A lysine projects from a helix of 6-carboxyhexanoate--CoA ligase, an enzyme from Aquificota, at a site that also takes in neighbouring loops and strands. This protein, possibly a single domain of the enzyme, was the target for a nanobody.

Target sequence: MLLDRQIKELKKINQEIKKAGYNITPIIVGKFALTIYTQGMYPSNMISLLFPDIPLLEKVLKNLGFEKMGDFFVKEDIVVEVSKNFELITEGVFNQIEADGEIINVISLEDLLIDMMKQCVEGDETVCDLIKMLIKSYYSALDFHSIFRKAKDKRAVKKFREFQKSLYN

Starting nanobody: QVQLQESGGGLVQAGGSLRLSCKASGIISSFYMMTWYRQAPGKERELVALIAEDDKASTVDSVKGRFTISRDNVQNTVYLEMNNLKPEDTAVYYCNADRRFSIDAYWGQGTQVTVSS

Modelled complex:
Amino acid sequence: MLLDRQIKELKKINQEIKKAGYNITPIIVGKFALTIYTQGMYPSNMISLLFPDIPLLEKVLKNLGFEKMGDFFVKEDIVVEVSKNFELITEGVFNQIEADGEIINVISLEDLLIDMMKQCVEGDETVCDLIKMLIKSYYSALDFHSIFRKAKDKRAVKKFREFQKSLYN
Amino acid sequence: QVQLQESGGGLVQAGGSLRLSCKASGIISSFYMMTWYRQAPGKERELVALIAEDDKASTVDSVKGRFTISRDNVQNTVYLEMNNLKPEDTAVYYCNADRRFSIDAYWGQGTQVTVSS
């Protein structure tokens, strides 16, 4: 039940960040965001977080018993990555999701798909198939105009158009 | 699908050394992070070592200076060299791999390490 323990640790992190006076908690990005959107179907071994005050986030992690290992913080089998990839969040847009009575901040599905597409355009067909499945599952909620505006790689735009068209078959 | 298989465990006396291997059925250079975990009976599983995609390696403080993680991208194998072994290192050791995005969880079956005094 790694996911349940990951969410419990995330709640503790968010509580400590709020106690430090922040109104916004760290934003979940990367594969753990995929885990959240898929309700655990695609698990991740790590929680990847973006937060503007990196020294504060690292201090909070250390106070919660995590040990720093490069860009990773480890407590038993729980791994937290302190991400510096701030370009993953565009236009200040992210989602809020309720998990176990707590509001958590997660990268928008559009920005997550753009991040995943980097791997697909490099030839990872399994990630391409995963993107197709997510587009099909979230079709009515996706803002394709936003995706086409934000995706800067011409190969990514082409793939998104192809995947969008496949919904009509 | 990538499969991981650990080997190299066994019985060793305190102060001894072992080298664990984790052989992958696929190319490991595409993995974001590869890790060794251990679990003793009745205890929580714990991470002991990790190696990132840029080959930066780290270990937890309890094994620092004794354990070294490395990988060979030609052989698609991750290693854990364990020196100056102590009875408290007795556990089943698991290899794990993480990609930035994937549909699968990548865990080995584990290899037993037993350190006698």
């Amino acid at each position: 039940m790694l996911l349940d323990r990951q969410i419990k640790e995330l709640k503790k992190i968010n509580q400590e960040i709020k106690k430090a006076g922040y109104n916004i908690t760290p934003i979940i990005v990367g594969k753990f965001a995929l885990t959240i959107y898929t309700q655990g179907m695609y698990p991740s071994n790590m929680i990847s977080l973006l937060f503007p005050d990196i020294p504060l986030l690292e201090k909070v992690l250390k106070n919660l018993g995590f040990e720093k290992m490069g860009d990773f913080f480890v407590k038993e089998d729980i791994v937290v990555e302190v991400s510096k990839n701030f370009e993953l969040i565009t236009e200040g847009v992210f989602n809020q999701i309720e998990a176990d009575g707590e509001i958590i901040n997660v990268i928008s599905l559009e920005d997550l798909l753009i991040d995943m597409m980097k791997q697909c355009v490099e030839g990872d067909e399994t990630v391409c198939d995963l993107i197709k499945m997510l587009i099909k599952s979230y079709y009515s909620a996706l803002d394709f105009h936003s995706i086409f505006r934000k995706a800067k790689d011409k190969r990514a735009v082409k793939k998104f158009r192809e995947f969008q068209k496949s919904l009509y078959n | 699908q990538v499969q991981l298989q650990e080997s190299g465990g066994g019985l060793v006396q305190a102060g001894g050394s072992l080298r664990l291997s984790c052989k992958a059925s696929g190319i490991i250079s595409s993995f974001y992070m590869m890790t060794w975990y251990r679990q003793a009976p009745g205890k929580e599983r714990e991470l002991v070592a990790l190696i990132a995609e840029d080959d930066k390696a780290s270990t937890v403080d309890s094994v620092k200076g004794r354990f070294t993680i490395s990988r060979d991208n030609v052989q698609n194998t991750v290693y854990l060299e364990m020196n100056n072994l102590k009875p408290e290192d007795t556990a089943v050791y698991y290899c794990n791999a993480d990609r930035r995005f994937s549909i699968d969880a990548y865990w080995g079956q584990g290899t037993q390490v037993t350190v006698s005094s």

Every structure and effect described here was computed by a predictive model, and none was measured. Residues are numbered sequentially along each chain, without an antibody numbering scheme. Each round altered the best design so far, the incumbent, and was judged against it.

## Round 1: positions 59 and 102

Thr59Gly + Ser102Asn changed a CDR2 threonine that grazed target Glu67 and Met69, and a CDR3 serine that hydrogen-bonded to the target's lysine, Lys31. The variant was predicted to bind more weakly and was dropped. Asn102 still bonded to target Lys31, and Gly59 still brushed Met69, but nanobody Arg45 lost its salt bridge to target Asp77. These contacts did not single out either substitution.

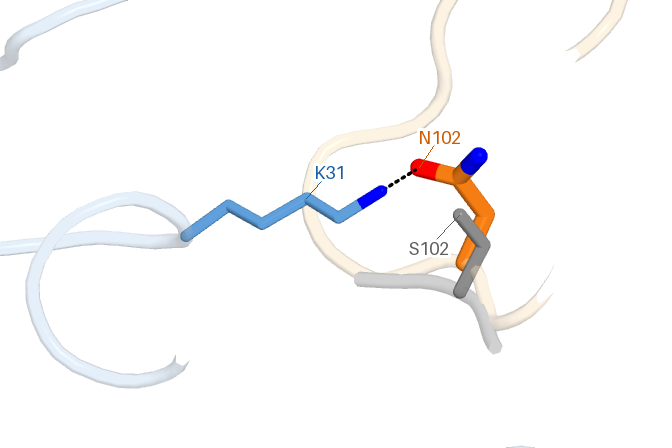
Ser102Asn beside target Lys31, with the old side chain in gray, the new one in orange and the target's residues in blue. The close-ups each come from a single predicted structure, whose polar contacts are dashed; the text goes by what most predictions agree on, which may be fewer bonds.

## Round 2: positions 33 and 58

In Met33Leu + Ser58Ile, the original CDR1 methionine lay against target Met46 and Phe72, and the CDR2 serine against target Met69. The modelled interaction became much weaker. Leu33 kept only Phe72, Ile58 stayed on Met69, and nanobody Lys56 gained a salt bridge to target Asp71. Branched side chains may have fitted this surface less easily than a flexible methionine and a small serine.

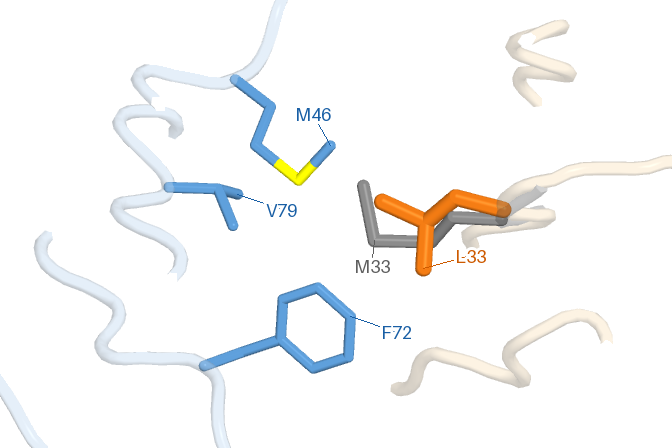
Met33Leu with target Met46, Phe72 and Val79.

## Round 3: positions 32 and 100

Tyr32Phe + Arg100Phe came next. Tyr32, in CDR1, rested on target Met46, Phe72 and Glu81 and hydrogen-bonded to Glu81, while Arg100, in CDR3, only skirted target Lys31, Asp115 and Gln119. By the model, the variant was far less likely to bind, and it could not be placed reliably. Phenylalanine lacks the hydroxyl that suits a glutamate partner, a plausible cost, though the loss of the arginine could also have mattered.

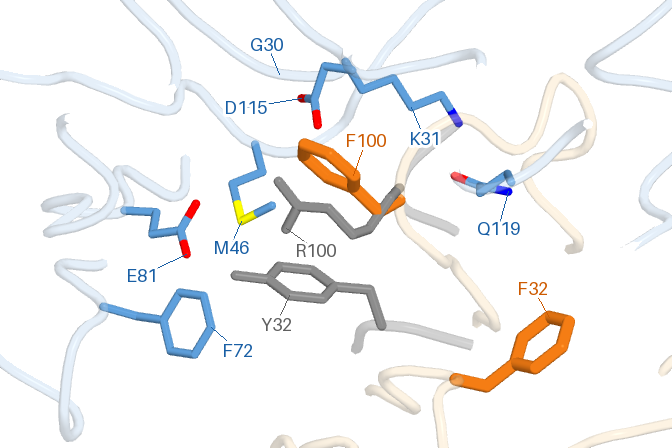
Tyr32Phe + Arg100Phe with target residues including Lys31, Met46, Phe72, Glu81 and Gln119.

## Round 4: positions 98 and 99

Asp98Glu + Arg99Gly altered two CDR3 residues that formed salt bridges, Asp98 with target Lys31 and Arg99 with target Asp124. Asp98 also touched target Met46. The pair was predicted to stabilize the complex, and the variant became the incumbent.

Glu98 kept the bridge to Lys31 and extended along the target loop from Ser44 to Met46, hydrogen-bonding to Ser44 and the backbone of Asn45. Gly99 gave up the bridge to Asp124. The longer reach at 98 probably helped, and glycine may have let CDR3 settle differently, but the two effects were not separated.

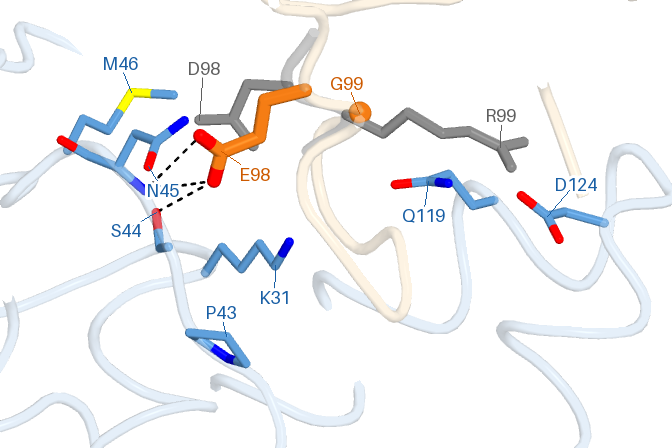
Asp98Glu + Arg99Gly with target Lys31, Ser44, Asn45, Met46 and Asp124 among the residues drawn.

## Round 5: position 54

Asp54His replaced a CDR2 aspartate that had no lasting contact with the target. The substitution was predicted to be harmless but no help, so the incumbent stayed. The histidine also found no steady partner, although nanobody Ala52 settled against target Phe72. Position 54 apparently lay outside the working interface.

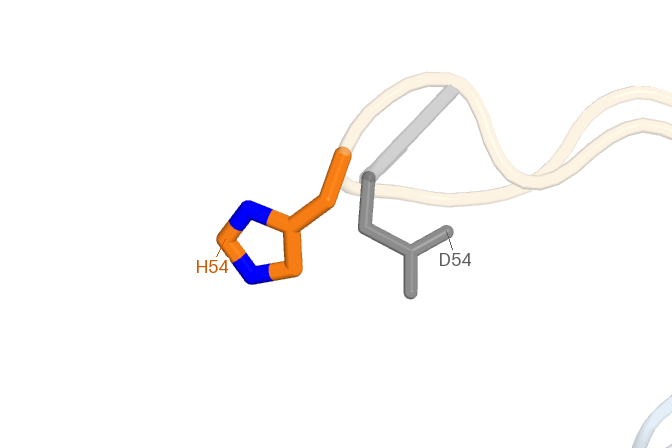
Asp54His, with no target residue close enough to be drawn.

## Round 6: positions 98 and 104

Glu98Tyr + Asp104Val removed two acidic groups from CDR3. Glu98 held target Lys31 and the loop from Ser44 to Met46, whereas Asp104 lay at the fringe of target Lys31 and Pro43. A large destabilization of the complex was predicted, with no dependable binding arrangement. Removing both carboxylates may have left the positive charge of Lys31 without a partner.

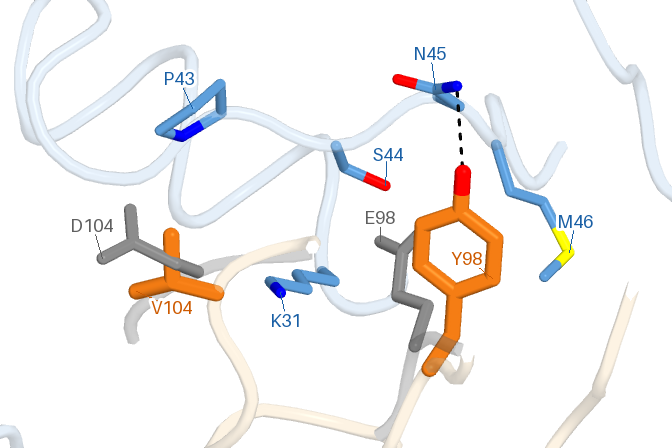
Glu98Tyr + Asp104Val with target Lys31, Pro43, Ser44, Asn45 and Met46.

## Round 7: positions 50 and 101

Leu50Trp + Phe101Asp involved both ends of the site. Leu50, in CDR2, sat on target Met69 and Phe72. Phe101, in CDR3, occupied a pocket formed by target Gly30, Lys31, Leu112, Asp115, Met116 and Gln119, and its backbone bonded to Gln119.

The pair was predicted to be very harmful, and the model settled on no trustworthy complex. Aspartate would bring a charge into a partly nonpolar pocket beside target Asp115, and tryptophan might be too bulky at 50. Either could have been enough.

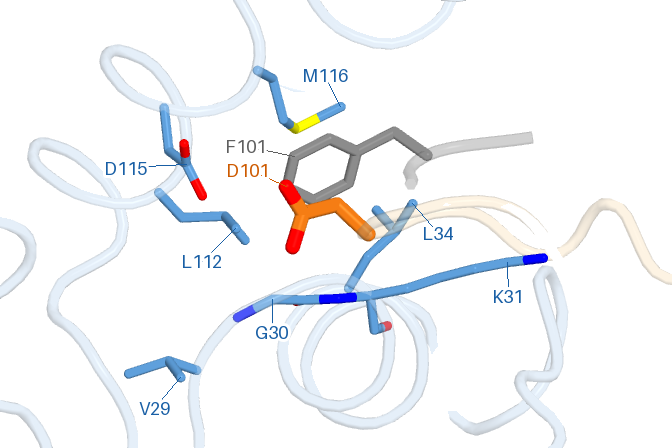
Phe101Asp, laid onto the earlier design's pose, with target Gly30, Lys31, Leu112, Asp115 and Met116 among the residues drawn.

## Round 8: positions 101 and 104

Phe101Thr + Asp104Trp exchanged the ring in that pocket for a small side chain, and the aspartate near target Lys31 and Pro43 for a large one. Much weaker binding was predicted. The nanobody shifted, Thr101 moved out to target Thr126, Val127 and Leu130, and Trp104 made no persistent contact. Nanobody Tyr32 also lost target Glu81. The ring may have been holding the whole interface in register, although the lost aspartate could share the blame.

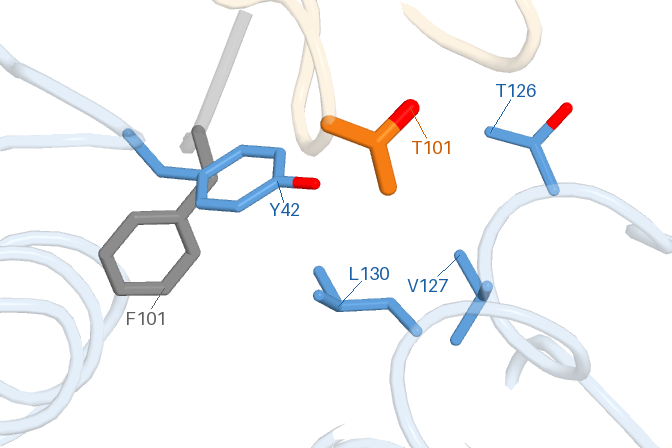
Phe101Thr, with the old binder laid onto the new pose, beside target Tyr42, Thr126, Val127 and Leu130.

## Round 9: position 52

Ala52Pro changed a CDR2 alanine that just reached target Phe72. The modelled interaction grew stronger, and this variant took over as incumbent. Pro52 lay firmly against Phe72, while nanobody Val60 lost touch with target Glu67. Proline offers a nonpolar ring that suits an aromatic face, and it restricts the backbone, so both packing and rigidity may have contributed.

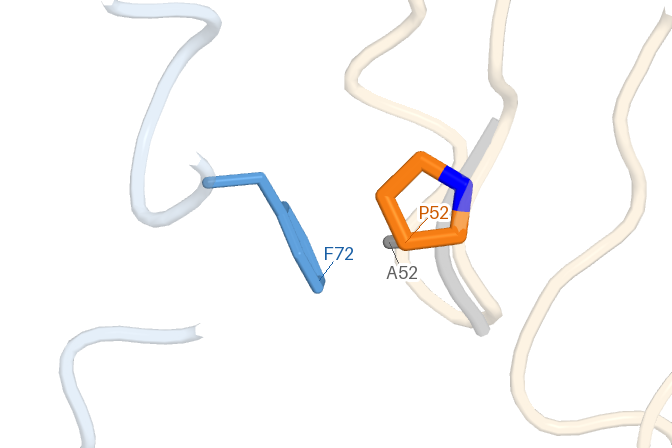
Ala52Pro beside target Phe72.

## Round 10: positions 32 and 101

Tyr32Glu + Phe101Leu replaced two aromatic residues, one against target Met46 and bonded to Glu81, the other in the pocket between target Lys31 and Met116. The variant was predicted to bind far more weakly. Glu32 scarcely met Met46 and lost Glu81, whose charge would be expected to repel it. Leu101 touched target Lys31, Leu34 and Met116 but not the rest of the pocket, suggesting that a smaller aliphatic group was a poor stand-in for the ring.

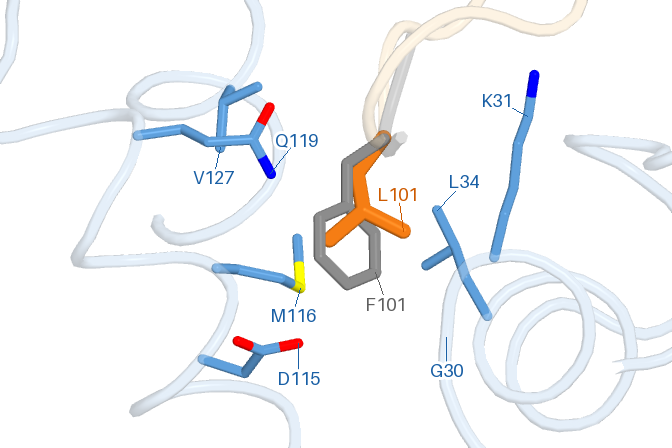
Phe101Leu with target residues including Lys31, Leu34, Asp115, Met116 and Gln119.

## Round 11: positions 58 and 101

Ser58Tyr + Phe101Arg enlarged the serine on target Met69 and put a cation in place of the phenylalanine in the pocket. The model made binding much less likely, and the nanobody changed position. Tyr58 reached target Met69, Val74 and the backbone of Glu76. Arg101 kept only a contact with target Gln119 and a backbone bond to Lys31, and nanobody Tyr32 lost its bond to target Glu81. The new contacts apparently could not repay a vacated pocket.

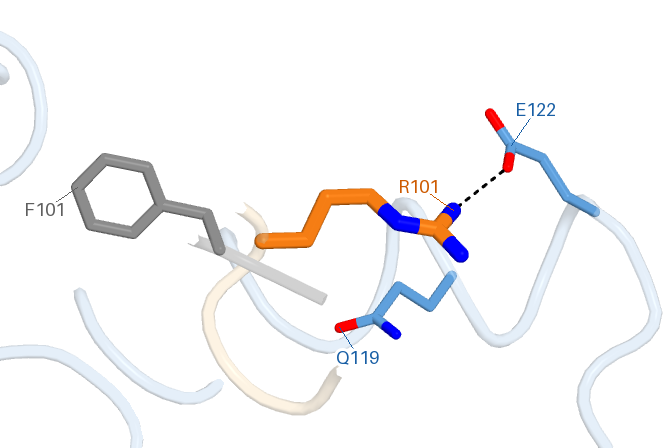
Phe101Arg, with the old binder laid onto the new pose, beside target Gln119 and Glu122.

## Round 12: position 102

Ser102Gly removed the side chain of a residue hydrogen-bonded to target Lys31. Predicted binding was essentially unchanged, and the incumbent was retained. Gly102 lost those bonds and only grazed target Val127 and Leu130, while nanobody Tyr32 regained contact with target Phe72. The serine hydroxyl therefore seemed dispensable.

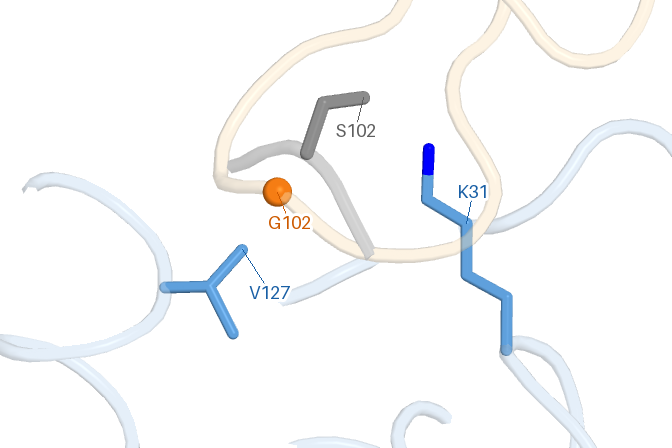
Ser102Gly with target Lys31 and Val127.

## Round 13: positions 50 and 58

Leu50Ala + Ser58Tyr shrank the leucine on target Met69 and Phe72 and enlarged the serine on Met69. The pair was predicted to destabilize the complex severely. Ala50 no longer reached the target, Tyr58 spread over target Met69, Gly70 and Phe72, and nanobody Val60 lost Met69. Bulk at 58 apparently could not replace the leucine's packing, and may itself have been a burden.

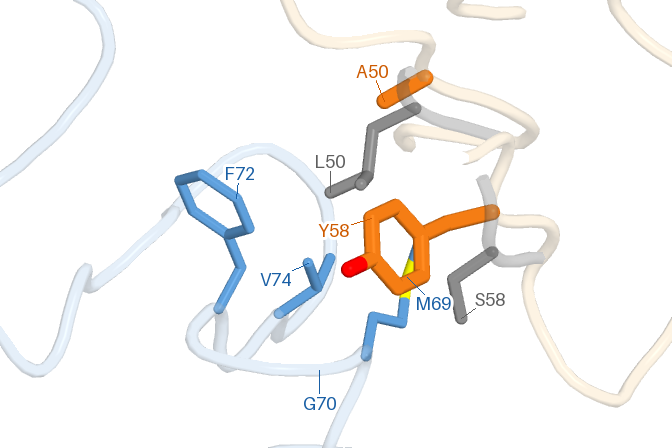
Leu50Ala + Ser58Tyr with target Met69, Gly70, Phe72 and Val74.

## Round 14: positions 98 and 103

Glu98Tyr + Ile103Pro changed the glutamate that bridged to target Lys31 and bonded to Ser44 and Asn45, along with a CDR3 isoleucine lying on target Tyr42, Thr126 and Leu130. The variant was predicted to bind more tightly and became the incumbent.

Tyr98 traded the polar bonds for packing against target Asn45, Met46 and Val79, and Pro103 kept only Tyr42. The backbone of nanobody Gly99 now bonded to target Lys31. Unlike the round 6 variant, which also carried Tyr98, this design retained Asp104, and that residue now formed a salt bridge with Lys31. The aspartate may thus have freed position 98 for an aromatic ring, although Pro52 and Pro103 also distinguished the two designs.

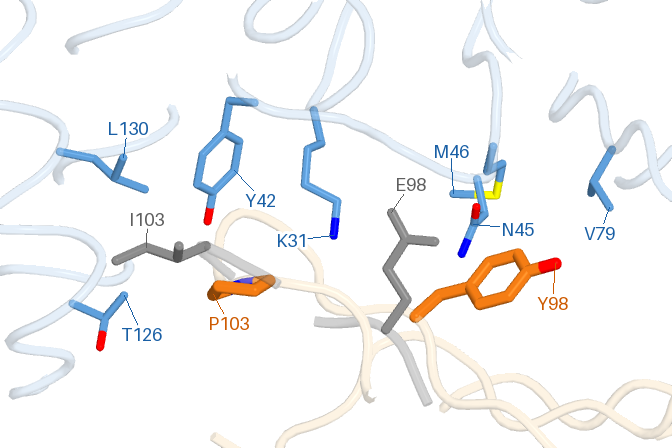
Glu98Tyr + Ile103Pro with target Lys31, Tyr42, Asn45, Met46 and Val79 among the residues drawn.

## Round 15: position 101

Phe101Tyr added a hydroxyl to the ring in the pocket, which now also included target Val127. The modelled interaction was about as strong as before, so phenylalanine stayed. Tyr101 preserved the packing and the backbone bonds to target Tyr42 and Gln119, and added a hydrogen bond to Asp115. That bond perhaps only offset the cost of taking the hydroxyl out of water.

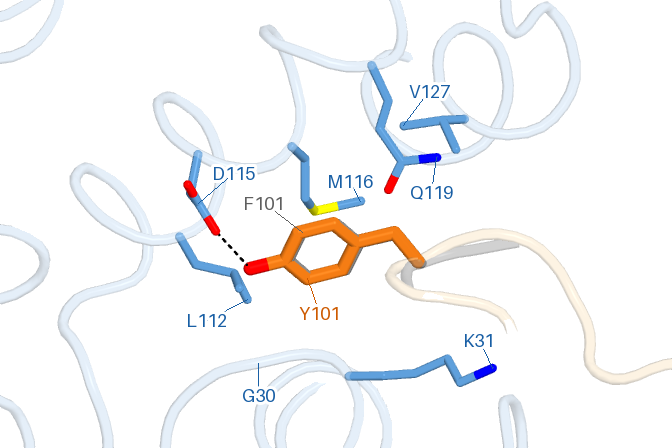
Phe101Tyr with target Gly30, Lys31, Leu112, Asp115, Met116, Gln119 and Val127.

## What the target favored

The best design came from round 14 and differed from the start by Ala52Pro + Asp98Tyr + Arg99Gly + Ile103Pro. It was predicted to bind far more tightly than the starting nanobody, with a confidently modelled interface.

Final nanobody: QVQLQESGGGLVQAGGSLRLSCKASGIISSFYMMTWYRQAPGKERELVALIPEDDKASTVDSVKGRFTISRDNVQNTVYLEMNNLKPEDTAVYYCNAYGRFSPDAYWGQGTQVTVSS

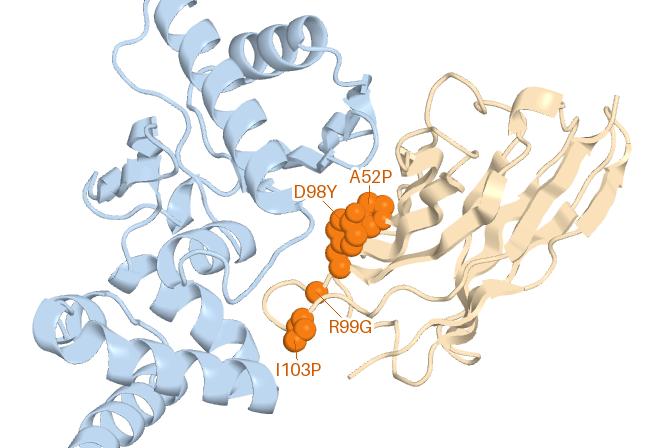
The final complex, with the target in pale blue, the nanobody in pale orange and the side chains that differ from the start as orange spheres.

The predictions favored an aromatic ring at nanobody position 101, either phenylalanine or tyrosine, in the pocket beside target Lys31 and Met116. They also favored an acidic partner for Lys31, supplied in the end by Asp104, with Tyr98 covering target Asn45, Met46 and Val79 in a CDR3 that carried Gly99 and Pro103. The nonpolar patch at target Met69 and Phe72 suited nanobody Met33, Leu50 and Pro52, with a small serine at 58, while target Glu81 suited the hydroxyl of Tyr32. Positions 54 and 102 each tolerated a substitution without gain.

The changes to avoid, by the model, were a nonaromatic residue at 101, loss of the tyrosine at 32, a much larger or smaller residue at 50, bulk at 58, and removal of both acidic groups near target Lys31. All were tested only in paired substitutions, so their individual costs remained inferences.